Substitutions in a minibinder against PilZ

The starting design was a 64-residue, three-helix minibinder set against the pilus assembly protein PilZ from Chromatiales. Nothing was measured in a lab; every structure and outcome was a computed prediction.

Target: MAAGGGLGGGMIHHNIPDKDTLYKSYMPFVKNGGLFIPGHTHIPMGKEIFLTLTLMGSAERLAVASKVVWVTPQGAQSGKTAGIGVQFGRMDQGRTRKQIETYLAGALEKETPTYTM

Starting design: SEESFEDLFELAKRNPEEFRRRFRELMRRWLEENKGASPEEQREDEQGFDDMLKMMERVAKEEQ

A model of the two together, with the target as the first chain:
């Protein structure tokens, strides 16, 4: 089955309730930054998603144009949460990435396991 | 499939009125395809689409 591209991945509303969860969800190795979101494994690689993101400590909703670049399917290797990884689009000029990295304030140097490492 | 966020963003820079029309049509189609949602879920989805529209318009204007 060919990988789908373009719009069609739908809308995802996702809340990250604390800094530890943000650290575990954030994918700094993805170009422009990325985020792991549990579930949604039915959305194929390459589909573009309208993401509404809220972070603990802020009432602001972030509108994030994103694309699926990773899928951990249900029943994947022991200890892995099923979900998708999305890459942030460049349309917001890196504001989403910058905001996340500000919240994490250096925690990115940790070697503590995340959802995707 | 043939249309992407990049295509919409370039349109927003070139022709904001056409961008709004196009984006709202995409929103309508998505909402129609997802008719099972409760009224509350639909309202939340509509707000999310509106937030995205506003963000893309703002950034497109800033890049001109």
């Amino acid at each position: 089955m060919a990988a789908g591209g373009g719009l069609g991945g739908g809308m995802i509303h996702h809340n990250i309730p604390d800094k530890d969860t943000l650290y575990k969800s954030y994918m700094p190795f993805v170009k422009n930054g990325g985020l792991f979101i549990p579930g949604h494994t039915h959305i194929p690689m390459g589909k573009e998603i309208f993401l509404t993101l809220t972070l603990m400590g802020s009432a602001e909703r972030l509108a994030v144009a994103s694309k699926v670049v990773w899928v951990t399917p249900q029943g994947a290797q022991s200890g892995k949460t099923a979900g998708i990884g999305v890459q942030f689009g460049r349309m917001d000029q890196g504001r989403t990435r910058k905001q996340i990295e500000t919240y994490l304030a250096g925690a990115l140097e940790k070697e503590t396991p995340t959802y995707t490492m | 499939s043939e249309e992407s966020f990049e295509d919409l963003f370039e349109l927003a820079k070139r022709n904001p009125e056409e961008f709004r029309r196009r984006f709202r049509e995409l929103m309508r189609r998505w909402l129609e395809e997802n008719k099972g949602a409760s009224p509350e879920e639909q309202r939340e989805d509509e707000q999310g689409f509106d937030d995205m529209l506003k963000m893309m318009e703002r950034v497109a204007k800033e890049e001109q």

In the binder's first helix, Phe5 lay against target Leu7, Glu48, Ile49, Phe50, Ala65 and Met91, while Glu6 paired with target Arg90. Binder Phe23, Phe49 and Met52 gathered around target Phe50, on a strand, and polar residues of the third helix met target His13 and Arg61.

Each round altered the working design, the best so far. Below, residues belong to the binder unless marked as the target's.

1. Ser1→Asn changed a loop residue with no lasting contact, and Met55→Arg a third-helix residue lying on target Met91 and Asp92. The pair was predicted to be strongly affinity-reducing. Arg55 sat against target Arg95, and Asp51 lost its salt bridge to target Arg61. Repulsion between positive charges probably contributed.

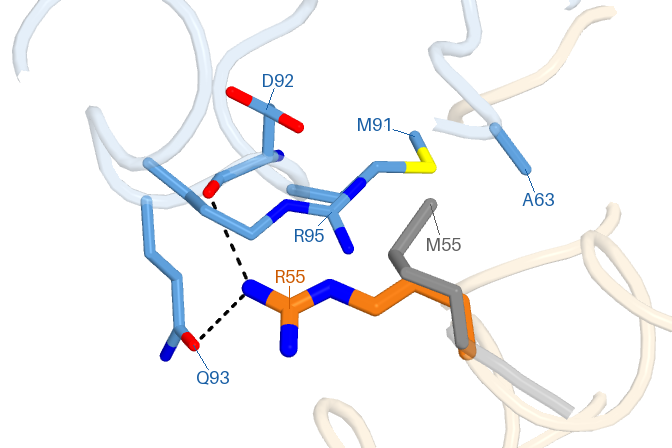
Met55→Arg near target Met91, Asp92 and Arg95, with the old side chain gray, the new one orange and target residues blue. In every panel, a dashed line is a polar contact in that particular model; the discussion ignores those that don't recur across predictions.

2. Asp45→Gln replaced a hydrogen-bond partner of target His13, and Gly48→Thr a residue grazing target Met11 and Thr52. Binding was expected to be far weaker than the working design's. Both new residues met target Met11, and Thr48 hydrogen-bonded to target Arg61, but the bond to target His13 and Asp51's salt bridge disappeared. The added bulk may have disturbed this polar patch.

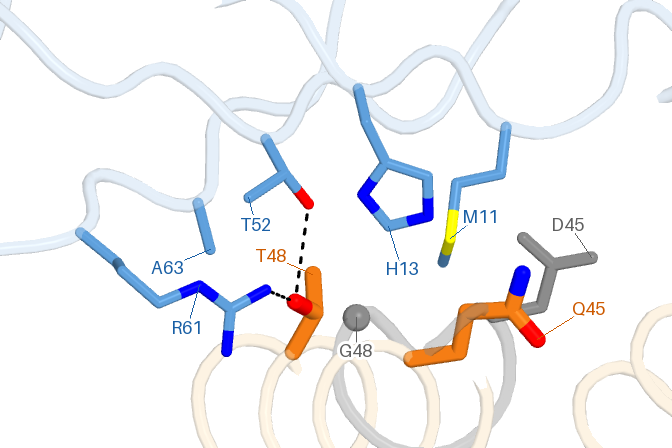
Gly48→Thr and Asp45→Gln near target Met11, His13 and Arg61.

3. Leu26→Tyr and Trp30→His altered the second helix, where Leu26 brushed target Leu7 and Trp30 covered target Gly10 and Met11. In predicted binding, the variant was on par with the working design. Tyr26 reached target Gly5, Leu7 and Phe50, while the smaller His30 kept only faint contact, so gain and loss may have cancelled.

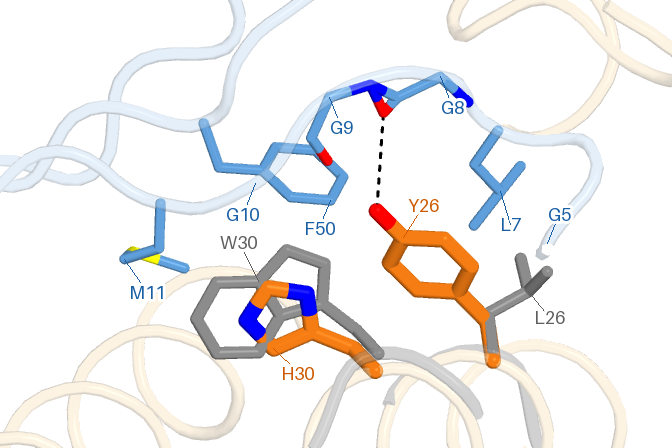
Trp30→His and Leu26→Tyr near target Leu7, Gly10, Met11 and Phe50.

4. Asp45→His changed the partner of target His13, and Met52→Ile a residue spanning target Phe50, Ala63, Val64 and Ala65. Modelled binding stayed about flat. His45 preserved the hydrogen bond and Ile52 still met target Phe50 and Ala63, which apparently sufficed.

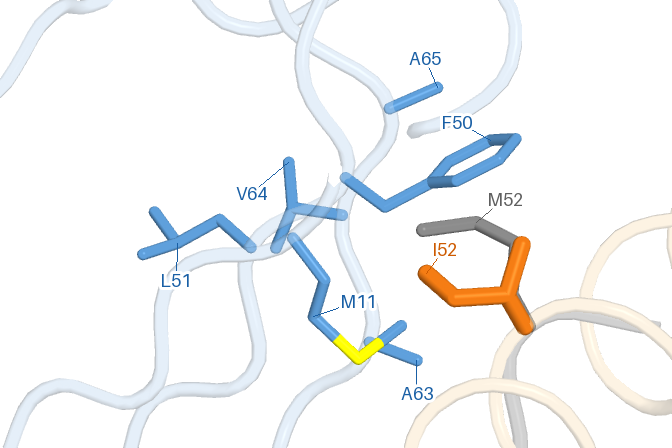
Met52→Ile near target Phe50, Ala63, Val64 and Ala65.

5. Glu6→Ile replaced the acid paired with target Arg90, and Phe23→Ala a second-helix ring resting on target Phe50. Incorporating both was predicted to reduce affinity sharply. The binder could not be placed reliably, so new contacts were unknown. Losing the charge, the ring or both could have been responsible.

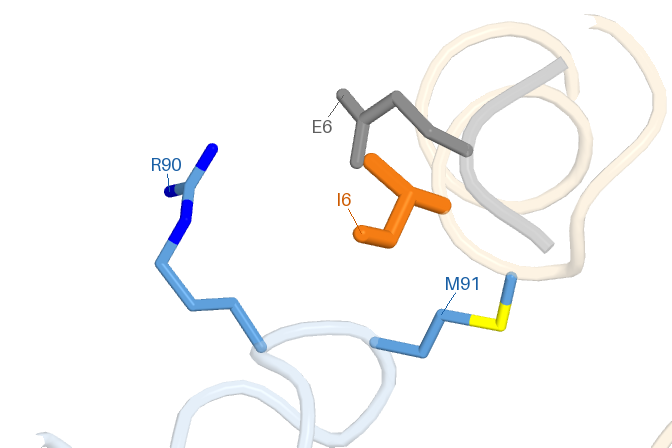
Glu6→Ile near target Arg90 and Met91.

6. Phe49→Leu changed a residue touching target Met11 and Phe50, and Glu63→Gly one without a steady partner. The combination was computed to be affinity-reducing. Leu49 kept both neighbours, though Gln47 left target Arg61. The contacts explained little; a smaller hydrophobic surface or a helix loosened by glycine might have mattered.

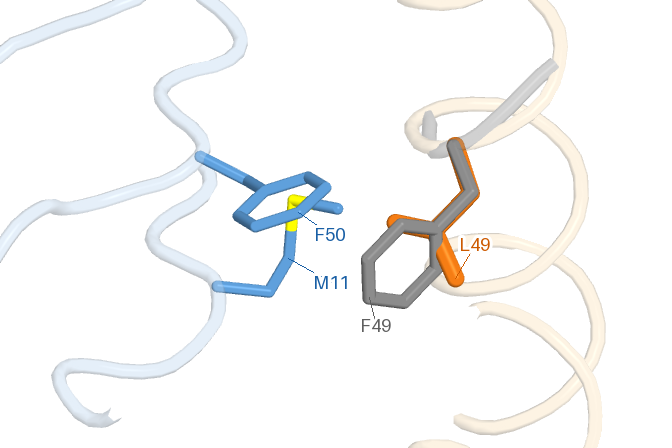
Phe49→Leu near target Met11 and Phe50.

7. Lys35→Ala altered a loop residue with no regular target contact, and Gln47→Ile one leaning on target Arg61. Binding was expected to be stronger, and both substitutions entered the working design. Ala35 gained no partner and Ile47 only skimmed target Arg61, so the contacts did not explain the improvement.

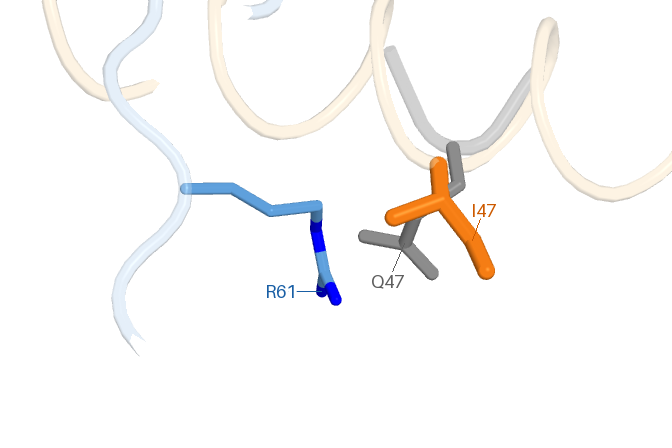
Gln47→Ile beside target Arg61.

8. Phe5→Ala and Met52→Tyr changed two residues whose broad contacts both included target Phe50 and Ala65. Together they made the binder far inferior in predicted binding. No dependable pose emerged. Alanine may have left a gap, or the rigid tyrosine may have crowded the target's strands.

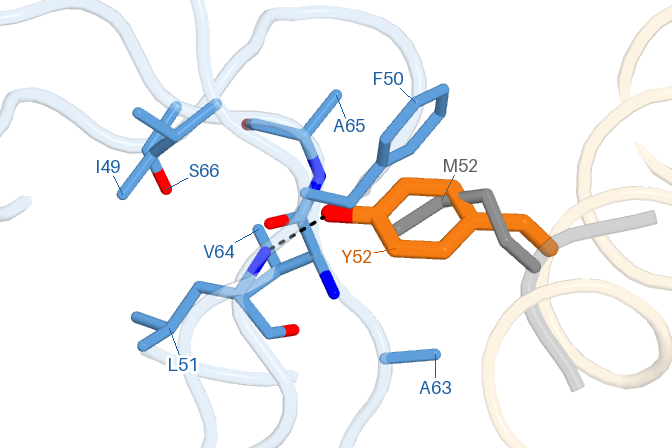
Met52→Tyr near target Phe50, Ala63, Val64 and Ala65.

9. Ser4→Ala changed a loop residue lightly touching target Leu7 and Glu48, while Glu6→Ile again replaced the partner of target Arg90. Modelled binding went steeply down, and the binder's placement was uncertain. Both variants carrying Ile6 had fared badly, suggesting that the salt bridge mattered, although neither isolated it.

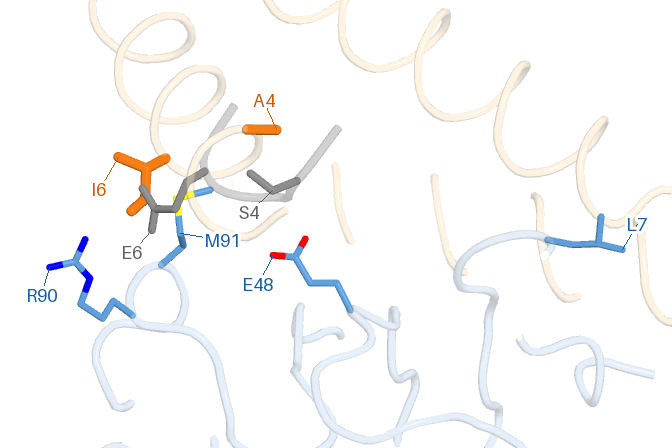
Glu6→Ile and Ser4→Ala near target Leu7, Glu48 and Arg90.

10. Met52→Ile revisited the residue spanning target Phe50 and Ala63 through Ala65, and Met55→Tyr changed a neighbour of target Met91. Incorporating them was predicted to reduce affinity greatly. Ile52 covered less of the strand, while Tyr55 met target Asp92 and Arg95 instead, hydrogen-bonding to the former's backbone. Since Ile52 had been tolerated in round 4, the bulky Tyr55 seemed the likelier cause.

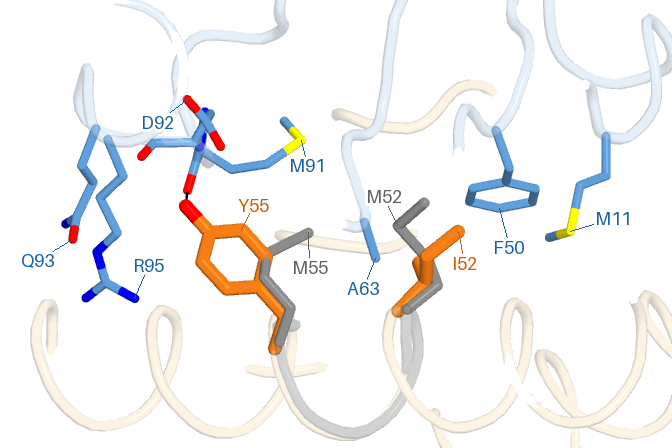
Met52→Ile and Met55→Tyr near target Phe50, Met91, Asp92 and Arg95.

11. Phe23→Asp replaced the ring on target Phe50, and Glu44→Ile a third-helix residue against target His13. The change was computed to be severely affinity-reducing and yielded no trustworthy pose. A plausible reason was the cost of stripping water from a charged aspartate beside a hydrophobic ring.

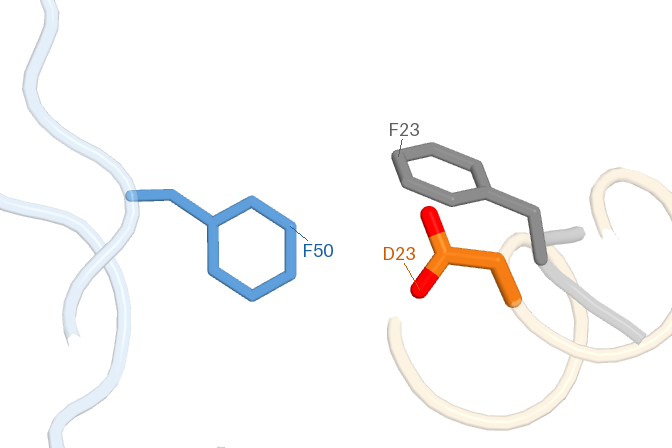
Phe23→Asp beside target Phe50, with the variant laid onto the earlier design's pose.

12. Trp30→Tyr changed the ring over target Gly10 and Met11, and Glu44→Leu the residue against target His13. Binding was expected to be stronger than the working design's, and both were carried forward. Tyr30 touched target Leu7 and Gly10 and hydrogen-bonded to the backbone of target Met11, while Leu44 stayed on target His13. The new bond, nonpolar packing on the histidine or both may have helped.

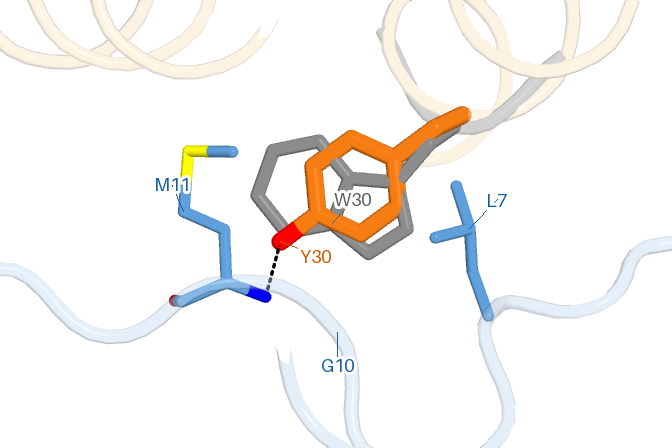
Trp30→Tyr near target Leu7, Gly10 and Met11.

13. Ser1→Tyr altered the unengaged first residue, and Met56→Tyr a third-helix residue now touching target Phe50 and Met91. In predicted binding, the variant was inferior to the working design. Tyr1 found no steady partner and Tyr56 kept the same neighbours, so the contacts left the decline unexplained.

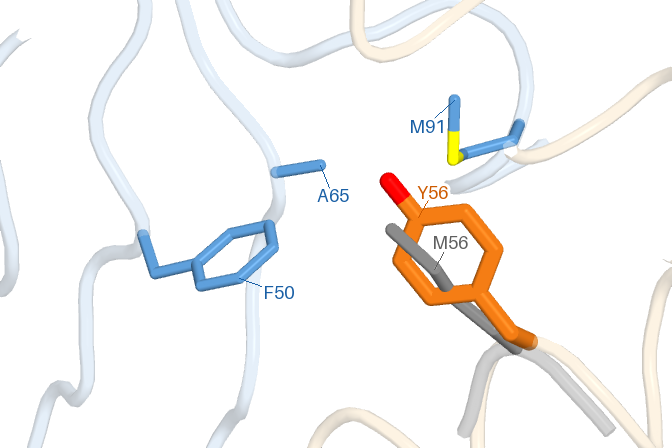
Met56→Tyr near target Phe50, Ala65 and Met91.

14. Glu3→Leu changed a loop residue grazing target Gly6 and Glu48, and Phe5→Ala the ring on target Glu48, Ile49, Phe50 and Ala65. Modelled binding was roughly flat. Ala5 kept the backbone hydrogen bond to target Glu48, and Leu3, Ala5 and Leu8 engaged target Leu7, perhaps compensating for the ring. This shifted suspicion for round 8 toward Tyr52, though the backgrounds differed.

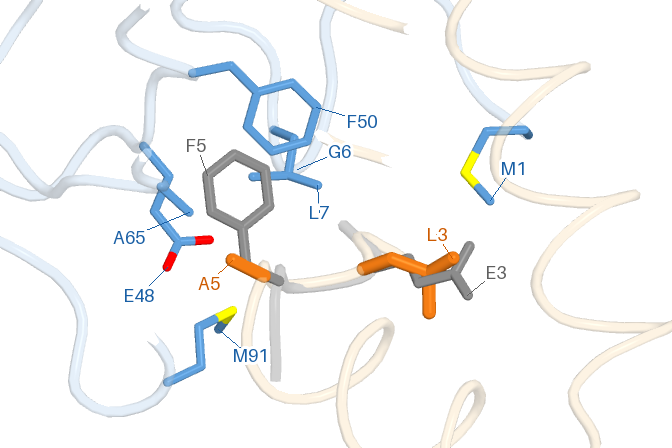
Phe5→Ala and Glu3→Leu near target Leu7, Glu48 and Phe50.

15. Ile47→Leu changed a residue resting on target Arg61, and Gly48→Glu the glycine just reaching target Met11 and Thr52. Incorporating both was predicted to cut affinity heavily, and no reliable arrangement was found. Taken with round 2, this suggested that position 48 had little room for a side chain.

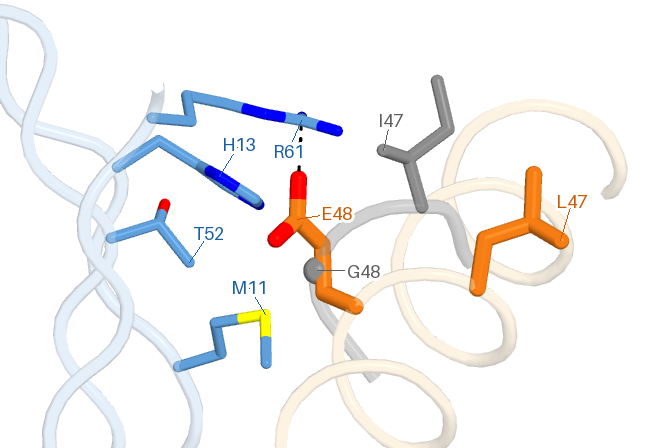
Gly48→Glu and Ile47→Leu near target Met11, Thr52 and Arg61.

16. Glu3→Leu, at the residue brushing target Gly6 and Glu48, came with Phe5→Pro, at the ring on target Glu48 through Phe50 and Ala65. The pair was computed to be about affinity-neutral. Pro5 touched target Glu48 and Phe50 but, lacking an amide hydrogen, lost the backbone bond. Proline often fits at the start of a helix, which may explain the tolerance.

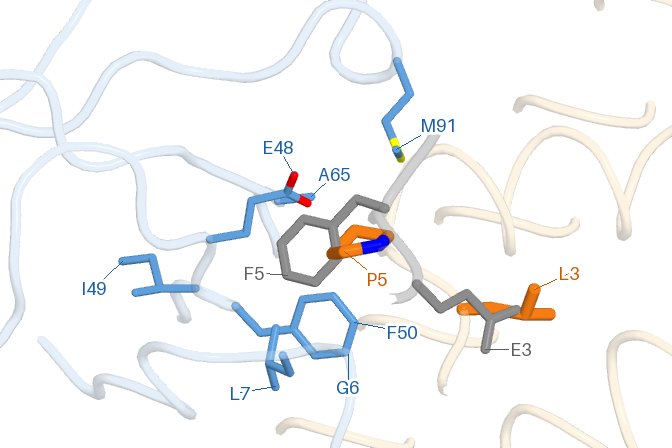
Phe5→Pro and Glu3→Leu near target Gly6, Glu48 and Phe50.

17. Phe23→Met replaced the ring on target Phe50, and Ile47→Gln returned the neighbour of target Arg61 to its starting identity. Binding was expected to be stronger than the working design's, and both were kept. Met23 stayed against target Phe50, and Gln47 added a hydrogen bond to target Arg61. Flexible hydrophobic packing, the polar bond or both could account for the gain.

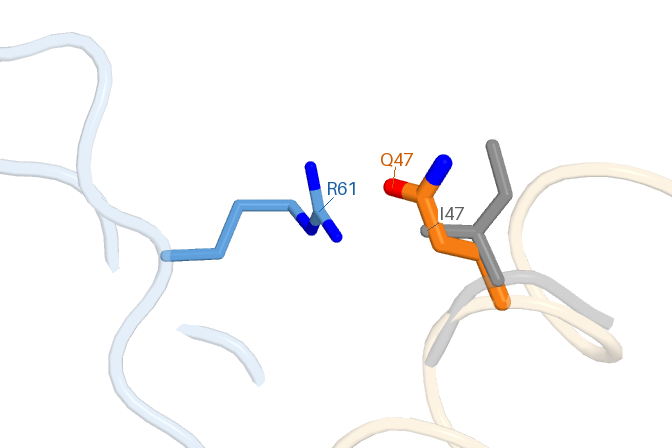
Ile47→Gln beside target Arg61.

The best design overall came from round 17 and was predicted to bind far better than the start, with a confidently modelled interface. Its net substitutions were Phe23→Met, Trp30→Tyr, Lys35→Ala and Glu44→Leu.

Final design: SEESFEDLFELAKRNPEEFRRRMRELMRRYLEENAGASPEEQRLDEQGFDDMLKMMERVAKEEQ

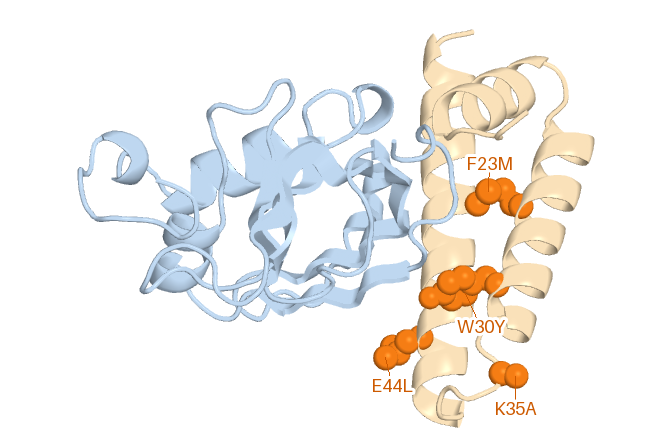
The final complex, with the target pale blue, the binder pale orange and side chains that differ from the start as orange spheres.

Because substitutions came in pairs, the preferences of single positions remained inferences. The predictions favored a hydrophobic cluster around target Phe50 and Met91, built from Phe49 and methionines at 23, 52 and 56, with Met55 alongside. Around it, they favored an acid at 6 for target Arg90, Tyr30 for the backbone of target Met11, Leu44 and a hydrogen-bonding residue at 45 for target His13, and Gln47 and Asp51 for target Arg61. Position 5, despite its many contacts, accepted alanine or proline when paired with Leu3. The predictions argued against alanine or aspartate at 23, threonine or glutamate in place of Gly48, tyrosine at 52, 55 or 56, and a positive charge at 55 beside target Arg95.